Designing a minibinder against a fungal YDG domain

The site on this YDG domain-containing protein from Physalacriaceae poses a problem of mixed chemistry. It consists mostly of loops, where positive charges and polar groups sit beside aromatic rings and proline. A small helical binder has to cover the nonpolar patches while replacing the hydrogen bonds that the polar groups would otherwise make with water. All structures here are computed, and the effects on binding are estimates that no experiment has tested.

The target sequence: MEAMRLMAEMDPWVKHDKFGDIDGSPVGSYWDTRKECANAGVHTQHTAGIVGSSNTGAASICTSRYYGDDDHGDVLIYVGTGGQRSQFGIPTGEQIEDQSFGHPSNAALARSKETRNPVRVIRGPSKSIYAPDKGYRYDGLYTVEDYWYDKGPQGFLQCKFRLVRKPGQPPLPEPRPLPKGRGTF

The starting binder, 67 residues long: GATVKSVREAIEMFRRSGELSAQEAADLIAIVNGVEAKYPNYTDAQLLEELKKYPGLYDVIEYVESS

This is the structural model for those sequences.
């Protein structure tokens, strides 16, 4: 028992579900890259948007530019993973099939509604006015209040999650104004 | 710097760690193969710019480019 626990702790691929703030990385912490964020322990996967288990819930999520999240800052409608099978010649990542709550990542975030464990939200670059211009910012703890299926832009089902920011945390940065002209963002 | 070789190696690393399923890793490799075949005279830097257009490969390339 103790030897198995020690070996698990030494294995670089064993992931630990830690809920809540991570020591050394307070709300508002910022990283240039997902690798740095993962090394800090705040969002420990390098490509996945959801970190957690279906037993205990999601420990963290990271937004990305490839999903159409509906982001209101303190309330975030997050789109789950799946249904975007990467193919040569189709670089936008459009859905070609339904997402499912049976997918382990989506099940983990759905489970967070039941366990009430908080979810760390990391905002990466995206079209959201709450997203950082570049890099990744830890925006604090949210709770999953609801989840449901909804049709996405290509007519396939998406797993959607309503996350609400816990009160009493440092406020989010002011949202960026929407661009009015042309230019790269 | 990052190269197409280092991108392939990172995809395999993520497959081994479980961050990518076997199918996800195979799909990304197929994209790398296709882009290389379409642009046989591109440098690695030019190829990586094309590969960054694909969601899964953007994250992999960012990882490889990070120190």
């Amino acid at each position: 028992m103790e030897a198995m626990r020690l070996m698990a702790e030494m294995d670089p691929w064993v992931k630990h579900d830690k809920f809540g703030d991570i020591d050394g990385s307070p709300v508002g912490s910022y990283w240039d890259t997902r690798k740095e964020c993962a090394n800090a322990g705040v969002h420990t996967q390098h490509t996945a948007g959801i970190v957690g288990s279906s037993n205990t819930g999601a420990a963290s999520i990271c937004t990305s530019r490839y999903y159409g999240d509906d982001d209101h800052g303190d309330v975030l409608i997050y789109v789950g993973t799946g249904g975007q099978r990467s193919q040569f010649g189709i670089p936008t990542g459009e859905q070609i099939e339904d997402q499912s709550f049976g997918h382990p990542s989506n099940a983990a975030l759905a489970r967070s509604k039941e366990t009430r464990n908080p979810v760390r939200v990391i905002r990466g670059p995206s079209k959201s006015i709450y997203a950082p211009d570049k890099g990744y910012r830890y925006d604090g703890l949210y709770t999953v209040e609801d989840y449901w299926y909804d049709k996405g832009p290509q007519g396939f089902l998406q797993c959607k999650f309503r996350l609400v920011r816990k009160p009493g945390q440092p406020p989010l940065p002011e949202p960026r104004p929407l661009p009015k002209g042309r230019g790269t963002f | 710097g990052a190269t197409v070789k280092s991108v392939r190696e990172a995809i395999e690393m993520f497959r081994r760690s479980g961050e990518l399923s076997a199918q996800e890793a195979a799909d990304l490799i197929a994209i790398v193969n296709g882009v290389e075949a379409k642009y046989p005279n591109y440098t690695d830097a030019q190829l990586l710019e094309e590969l960054k257009k694909y969601p899964g490969l953007y994250d992999v390339i960012e990882y490889v480019e990070s120190s």

At the start, binder F14 and E19 meet the target loop around H46, and binder Y63 lies against target K35 and H46. Binder D27 pairs with target R85, while binder I31, V35, K38 and Y54 gather around target F88. Every change is made in the binder, on the best design so far, called the parent.

In trial 1, grafting E19K+L28K onto the parent is predicted to loosen its grip greatly. Binder E19 hydrogen-bonds to both the side chain and backbone of target H46, whereas L28 only grazes target S86. The variant has no reliable placement. Lysine cannot accept hydrogen bonds as a carboxylate does, which makes E19K the likelier cause. The parent stays.

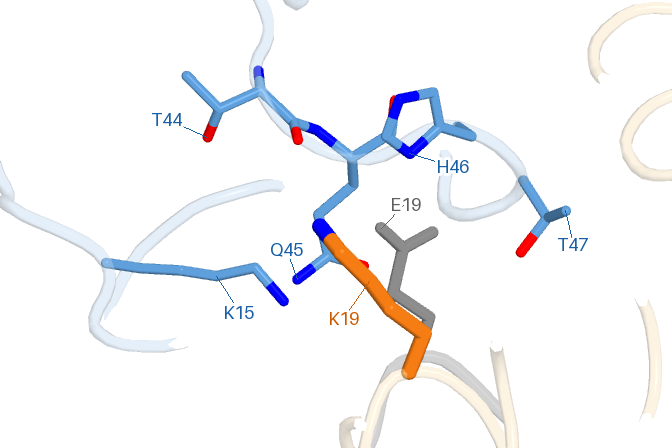
E19K near target Q45, H46 and T47, with the old side chain gray, the new one orange and target residues blue. Here and below, any dashes link polar atoms that lie close in one sampled model; the discussion ignores those that don't recur across predictions.

In trial 2, Y54M+G56R is expected to strengthen the complex. Binder Y54 lies along target F88, I90 and P91 and bonds to the G89 backbone; the flexible methionine instead meets target Q84, R85 and P91. Arginine at 56 gives a nearly idle loop position hydrogen bonds to the side chain and backbone of target T47. The binder shifts, with I31 and V35 leaving target F88, V35 reaching target P91 and the K52 backbone bonding to target Y66. Either change could account for the gain, and both are carried forward.

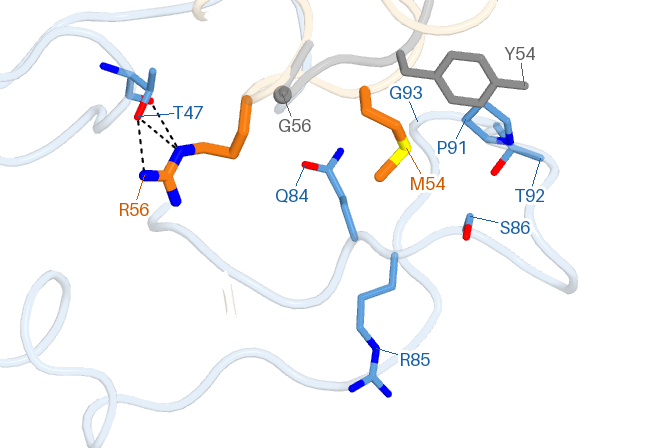
Y54M+G56R among target T47, Q84, R85 and P91.

In trial 3, introducing D27N+I31S lowers predicted affinity. Binder N27 lies closer against target R85 than the aspartate does, but lacks its complementary charge. Binder S31 hydrogen-bonds to target S86, giving up isoleucine's contact with P91. The new bond may not repay the lost nonpolar cover, and the pair is dropped.

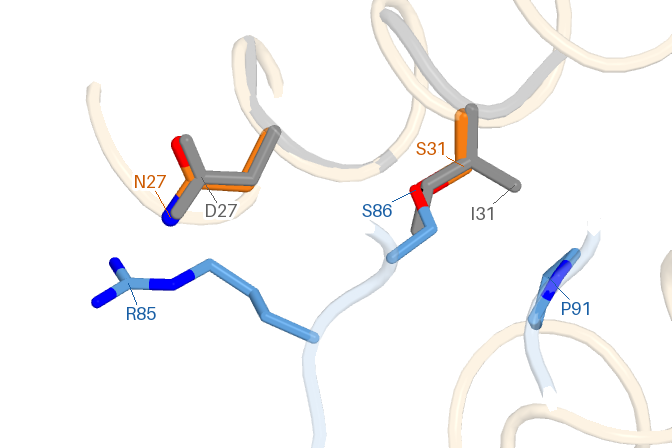
D27N+I31S beside target R85, S86 and P91.

In trial 4, adding R56G+D59N loosens the modelled grip. Glycine removes the binder arginine's hydrogen bonds to target T47. Binder N59 bonds to the T47 backbone, but loses the salt bridge that aspartate makes with target R34. Both losses are plausible causes, and the parent is kept.

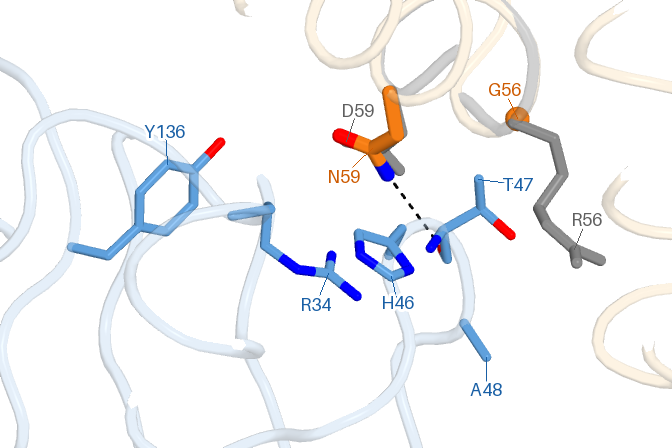
R56G+D59N near target R34, T47 and A48.

In trial 5, G18Y+E50F is expected to weaken the complex severely. Binder G18 makes no lasting contact and E50 only brushes target P91, so the contacts do not explain why the variant finds no dependable pose. Glycine may allow a backbone turn that positions neighbouring E19. Neither change is kept.

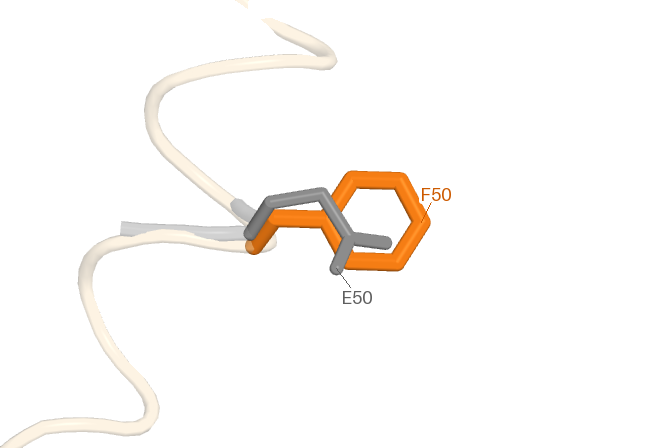
E50F, with no target residue close enough to be drawn.

In trial 6, introducing E19A+E24A sharply lowers predicted affinity, and the binder's placement becomes uncertain. Alanine at 19 cannot reproduce glutamate's hydrogen bonds to target H46, while binder E24 has only a marginal contact with target H103 to lose. Suspicion again falls on position 19, and the parent stands.

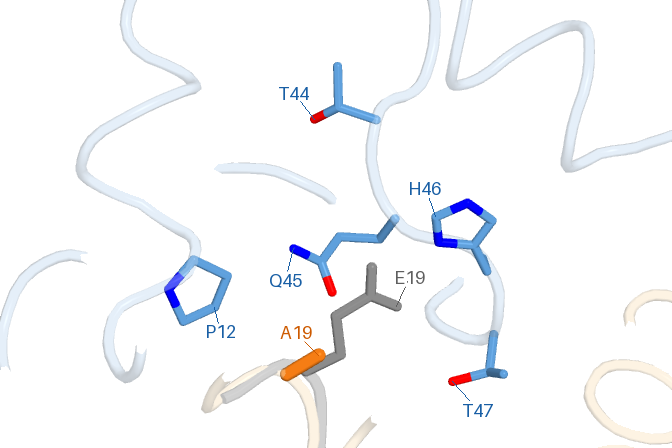
E19A beside target Q45, H46 and T47.

In trial 7, grafting on Y58N+I61V improves the predicted grip. Binder Y58 hydrogen-bonds to target R65 and rests against R65 and Y66; the smaller asparagine keeps only the Y66 contact. Binder position 61 stays off the interface. Less bulk may let the helix sit more comfortably, although the contacts show no clear reason for the gain. This becomes the parent.

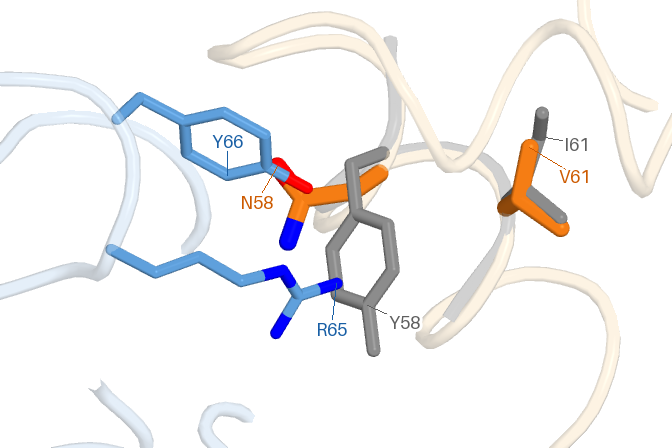
Y58N+I61V, shown with target R65 and Y66.

In trial 8, I31V+M54Y is expected to weaken the complex. The restored binder tyrosine returns to target F88, I90 and the G89 backbone, and binder V31 touches target S86 and Q87. Binder V35 moves from target P91 to F88, while binder P55 loses target Y67 and D59 loses target R34. Engaging F88 appears to come at a cost elsewhere, so I31 and M54 remain.

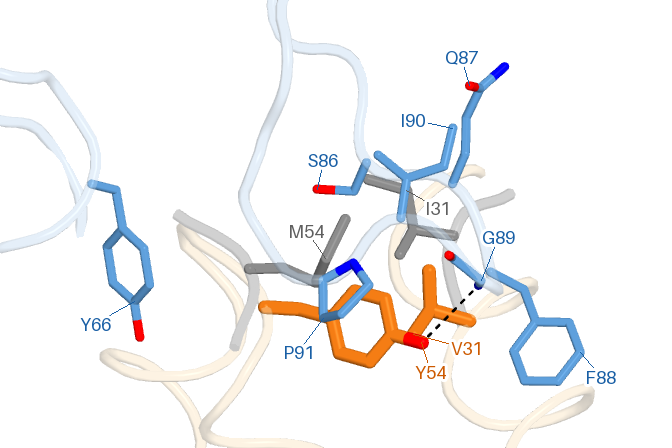
I31V+M54Y along the target loop from S86 to P91.

In trial 9, introducing L28Q+Y42W raises predicted affinity. Neither binder position touches the target consistently, before or after, though binder E50 now settles against target P91. The effect is presumably indirect, perhaps through the binder's own packing. Both changes join the parent.

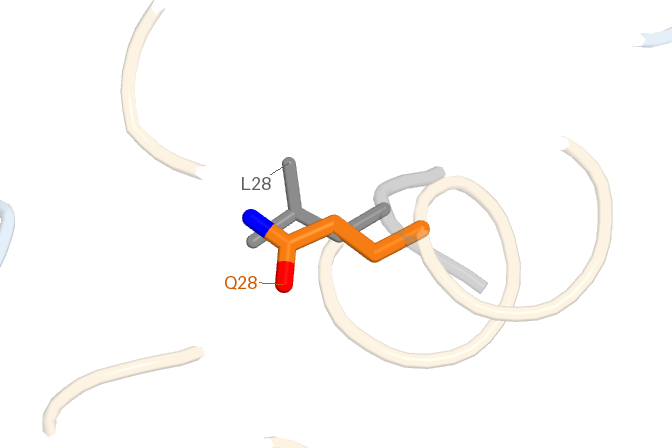
L28Q, with no target residue near enough to appear.

In trial 10, adding V35A+P55H greatly loosens the modelled grip. Binder H55 keeps proline's contacts with target Y66 and Y67 and adds hydrogen bonds to target Q84 and T92. However, the binder shifts: A35 meets target F88 instead of P91, and binder E50, K53 and M54 all leave P91 too. Uncovering that nonpolar ring may outweigh the new bonds. The pair is set aside.

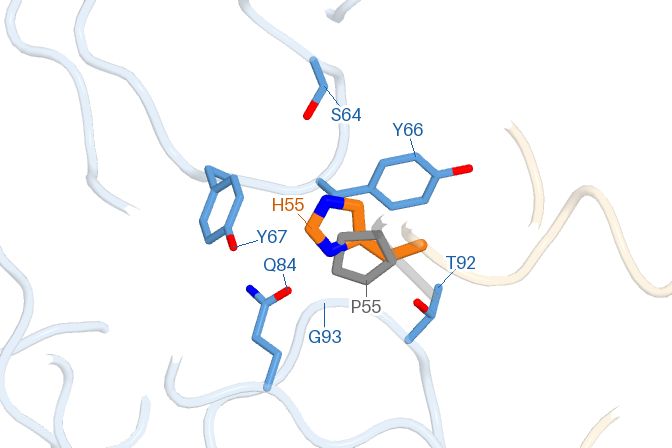
P55H among target Y66, Y67, Q84 and T92.

In trial 11, S17D+L20M is expected to weaken the complex greatly. Binder position 17 remains out of contact, and position 20 still just skims target T47. Yet the pose moves, separating binder E50 and K53 from target P91 and binder P55 from target Y67. These changes flank E19 and may reshape its loop, but the local contacts do not explain the result. The parent is retained.

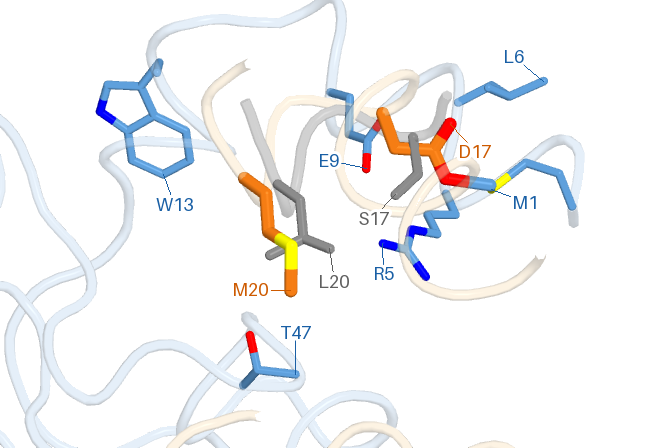
S17D+L20M near target E9, W13 and T47.

In trial 12, introducing E50W+N58D lowers predicted affinity by a wide margin. Binder D58 keeps asparagine's hydrogen bond to target Y66 and gains a salt bridge with target R65. But binder W50 loses glutamate's contact with target P91, binder V35 also leaves P91, and binder D27 loses its salt bridge with target R85. One attractive charge pair does not ensure a better interface, and neither change survives.

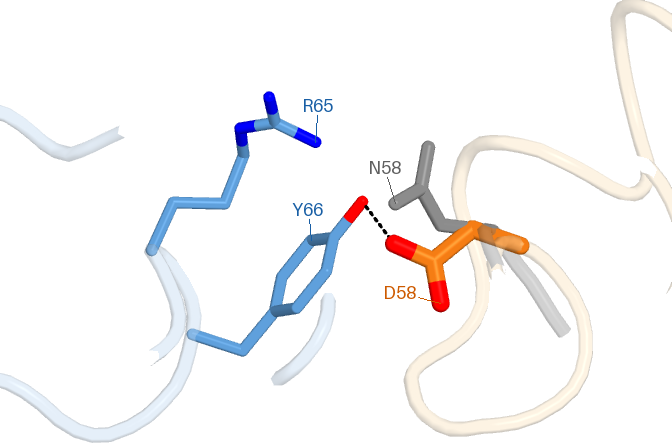
N58D beside target R65 and Y66.

In trial 13, grafting on E24R+I31F is predicted to loosen the grip severely, leaving no trustworthy pose. Binder I31 fits against target S86 and P91, where a rigid phenyl ring may be too large. The charge reversal at binder 24, on the fringe near target H103, could also contribute. The parent stays.

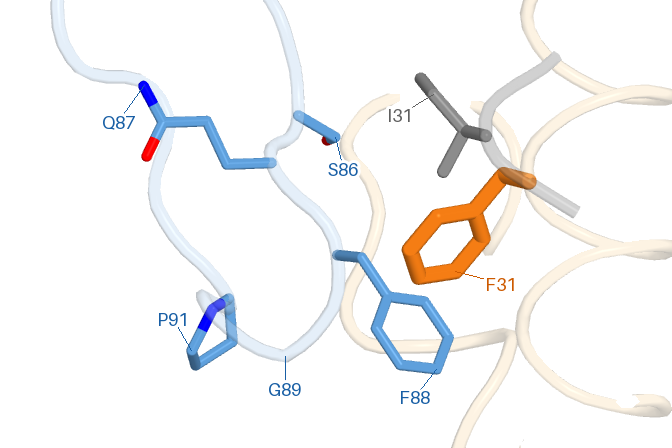
I31F beside target S86, F88 and P91.

In trial 14, R56V+Y63A is expected to weaken the complex greatly, and no clear placement emerges. Valine lacks the reach and hydrogen-bond donors that binder R56 offers at target T47 and A48. Alanine removes the binder ring lying against target K35 and H46. Neighbouring supports go together, so their shares cannot be separated. Both changes are discarded.

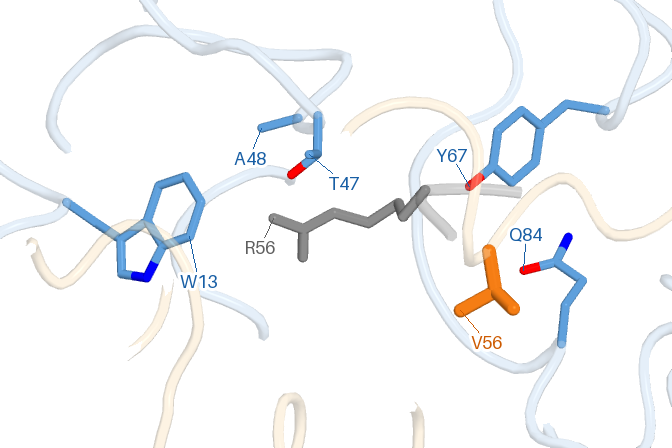
R56V near target T47, A48 and Y67.

In trial 15, introducing V35I+Y63L sharply lowers predicted affinity, again without a reliable pose. Isoleucine adds bulk where binder V35 meets target P91. Leucine keeps binder position 63 hydrophobic, but lacks a flat face for target K35 and H46. Together with trial 14, this suggests that the ring matters, and the parent is kept.

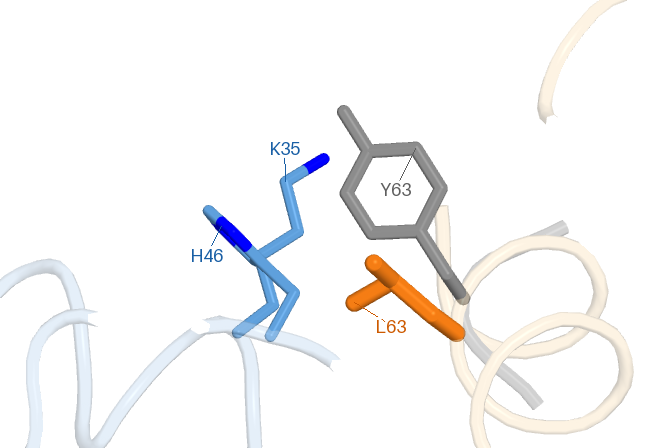
Y63L next to target K35 and H46.

In trial 16, adding A30Q+K53Y loosens the modelled grip. Binder position 30 still only grazes target G89, and binder Y53 rests on target P91 as lysine does. Aromatic rings often suit proline, but no benefit shows here, and the contacts leave the decline unexplained. The pair is dropped.

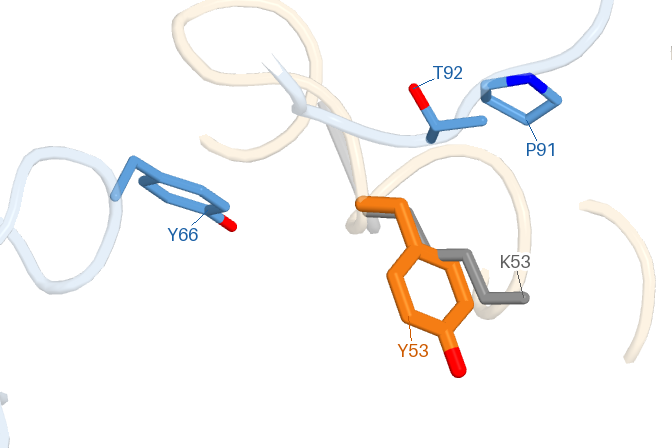
K53Y near target Y66, P91 and T92.

In trial 17, E19D+K52F is expected to weaken the complex severely, with the pose left unresolved. Aspartate keeps the charge of binder E19 but is one methylene shorter, so it may fail to reach target H46. Binder K52 bonds to target Y66 through its backbone, which phenylalanine could in principle still do. Position 19 is the stronger suspect, and the parent stands.

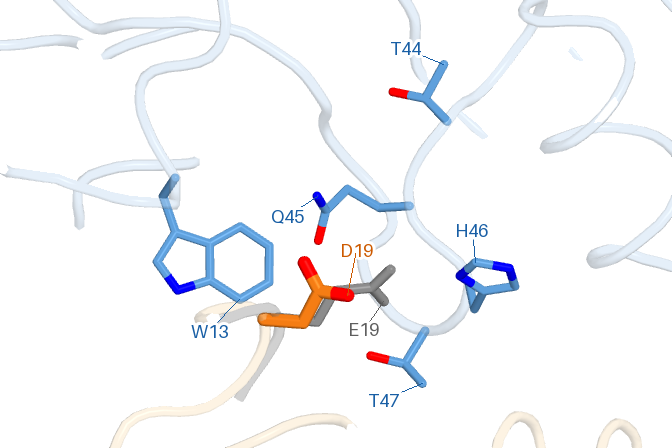
E19D beside target Q45, H46 and T47.

In trial 18, introducing G18S+N58D greatly lowers predicted affinity. The binder shifts, with S18 brushing target K134 and D58 leaving target Y66 for the edge of K127. Binder F14 loses target T47, and the binder K52 backbone loses its bond to target Y66. Each change echoes an earlier setback at the same position, so either could be responsible. Neither is kept.

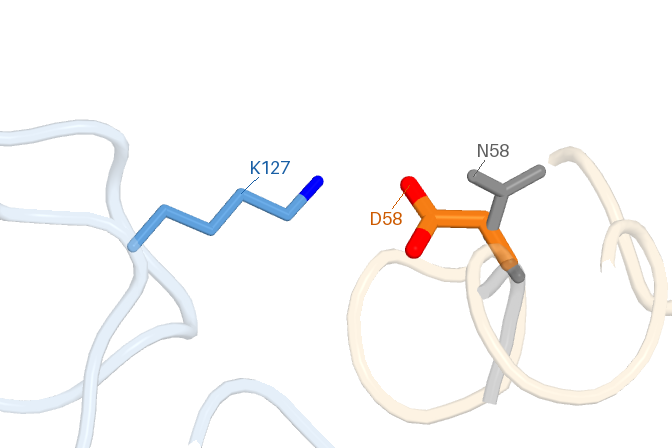
N58D, shown with target K127.

The best design is the one from trial 9. It carries L28Q+Y42W+Y54M+G56R+Y58N+I61V and is predicted to bind far better than the start, with a confidently modelled interface.

Its sequence: GATVKSVREAIEMFRRSGELSAQEAADQIAIVNGVEAKYPNWTDAQLLEELKKMPRLNDVVEYVESS

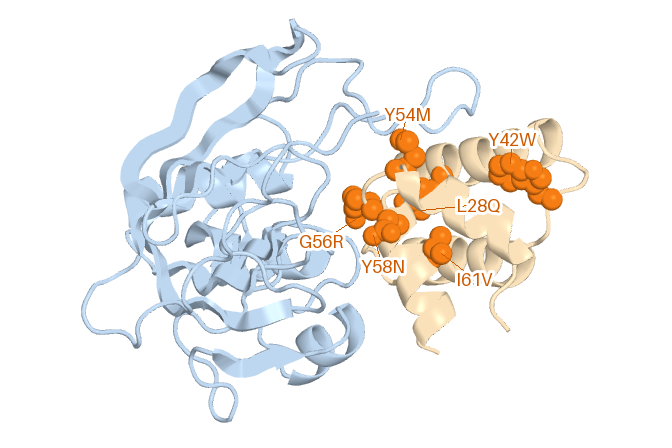
The final complex, with the target pale blue, the binder pale orange and side chains that differ from the start as orange spheres.

Since every trial pairs two changes, the preferences of single positions remain inferences. Around target H46 and T47, the predictions favor a full-length glutamate at binder 19, a long hydrogen-bond donor such as arginine at 56, and aromatic rings at 14 and 63. Around target P91, they favor moderate nonpolar side chains, namely binder I31, V35 and M54, flanked by E50 and K53. At target Y66, they favor binder P55 and a small, neutral amide at 58. The favored design also keeps binder D27 and D59 paired with target R85 and R34.

The predictions argue against shortening or reversing the charge at binder 19, disturbing the loop around G18, placing aspartate at 58 or bulky rings at 31 and 50, and trading contact with target P91 for contact with F88.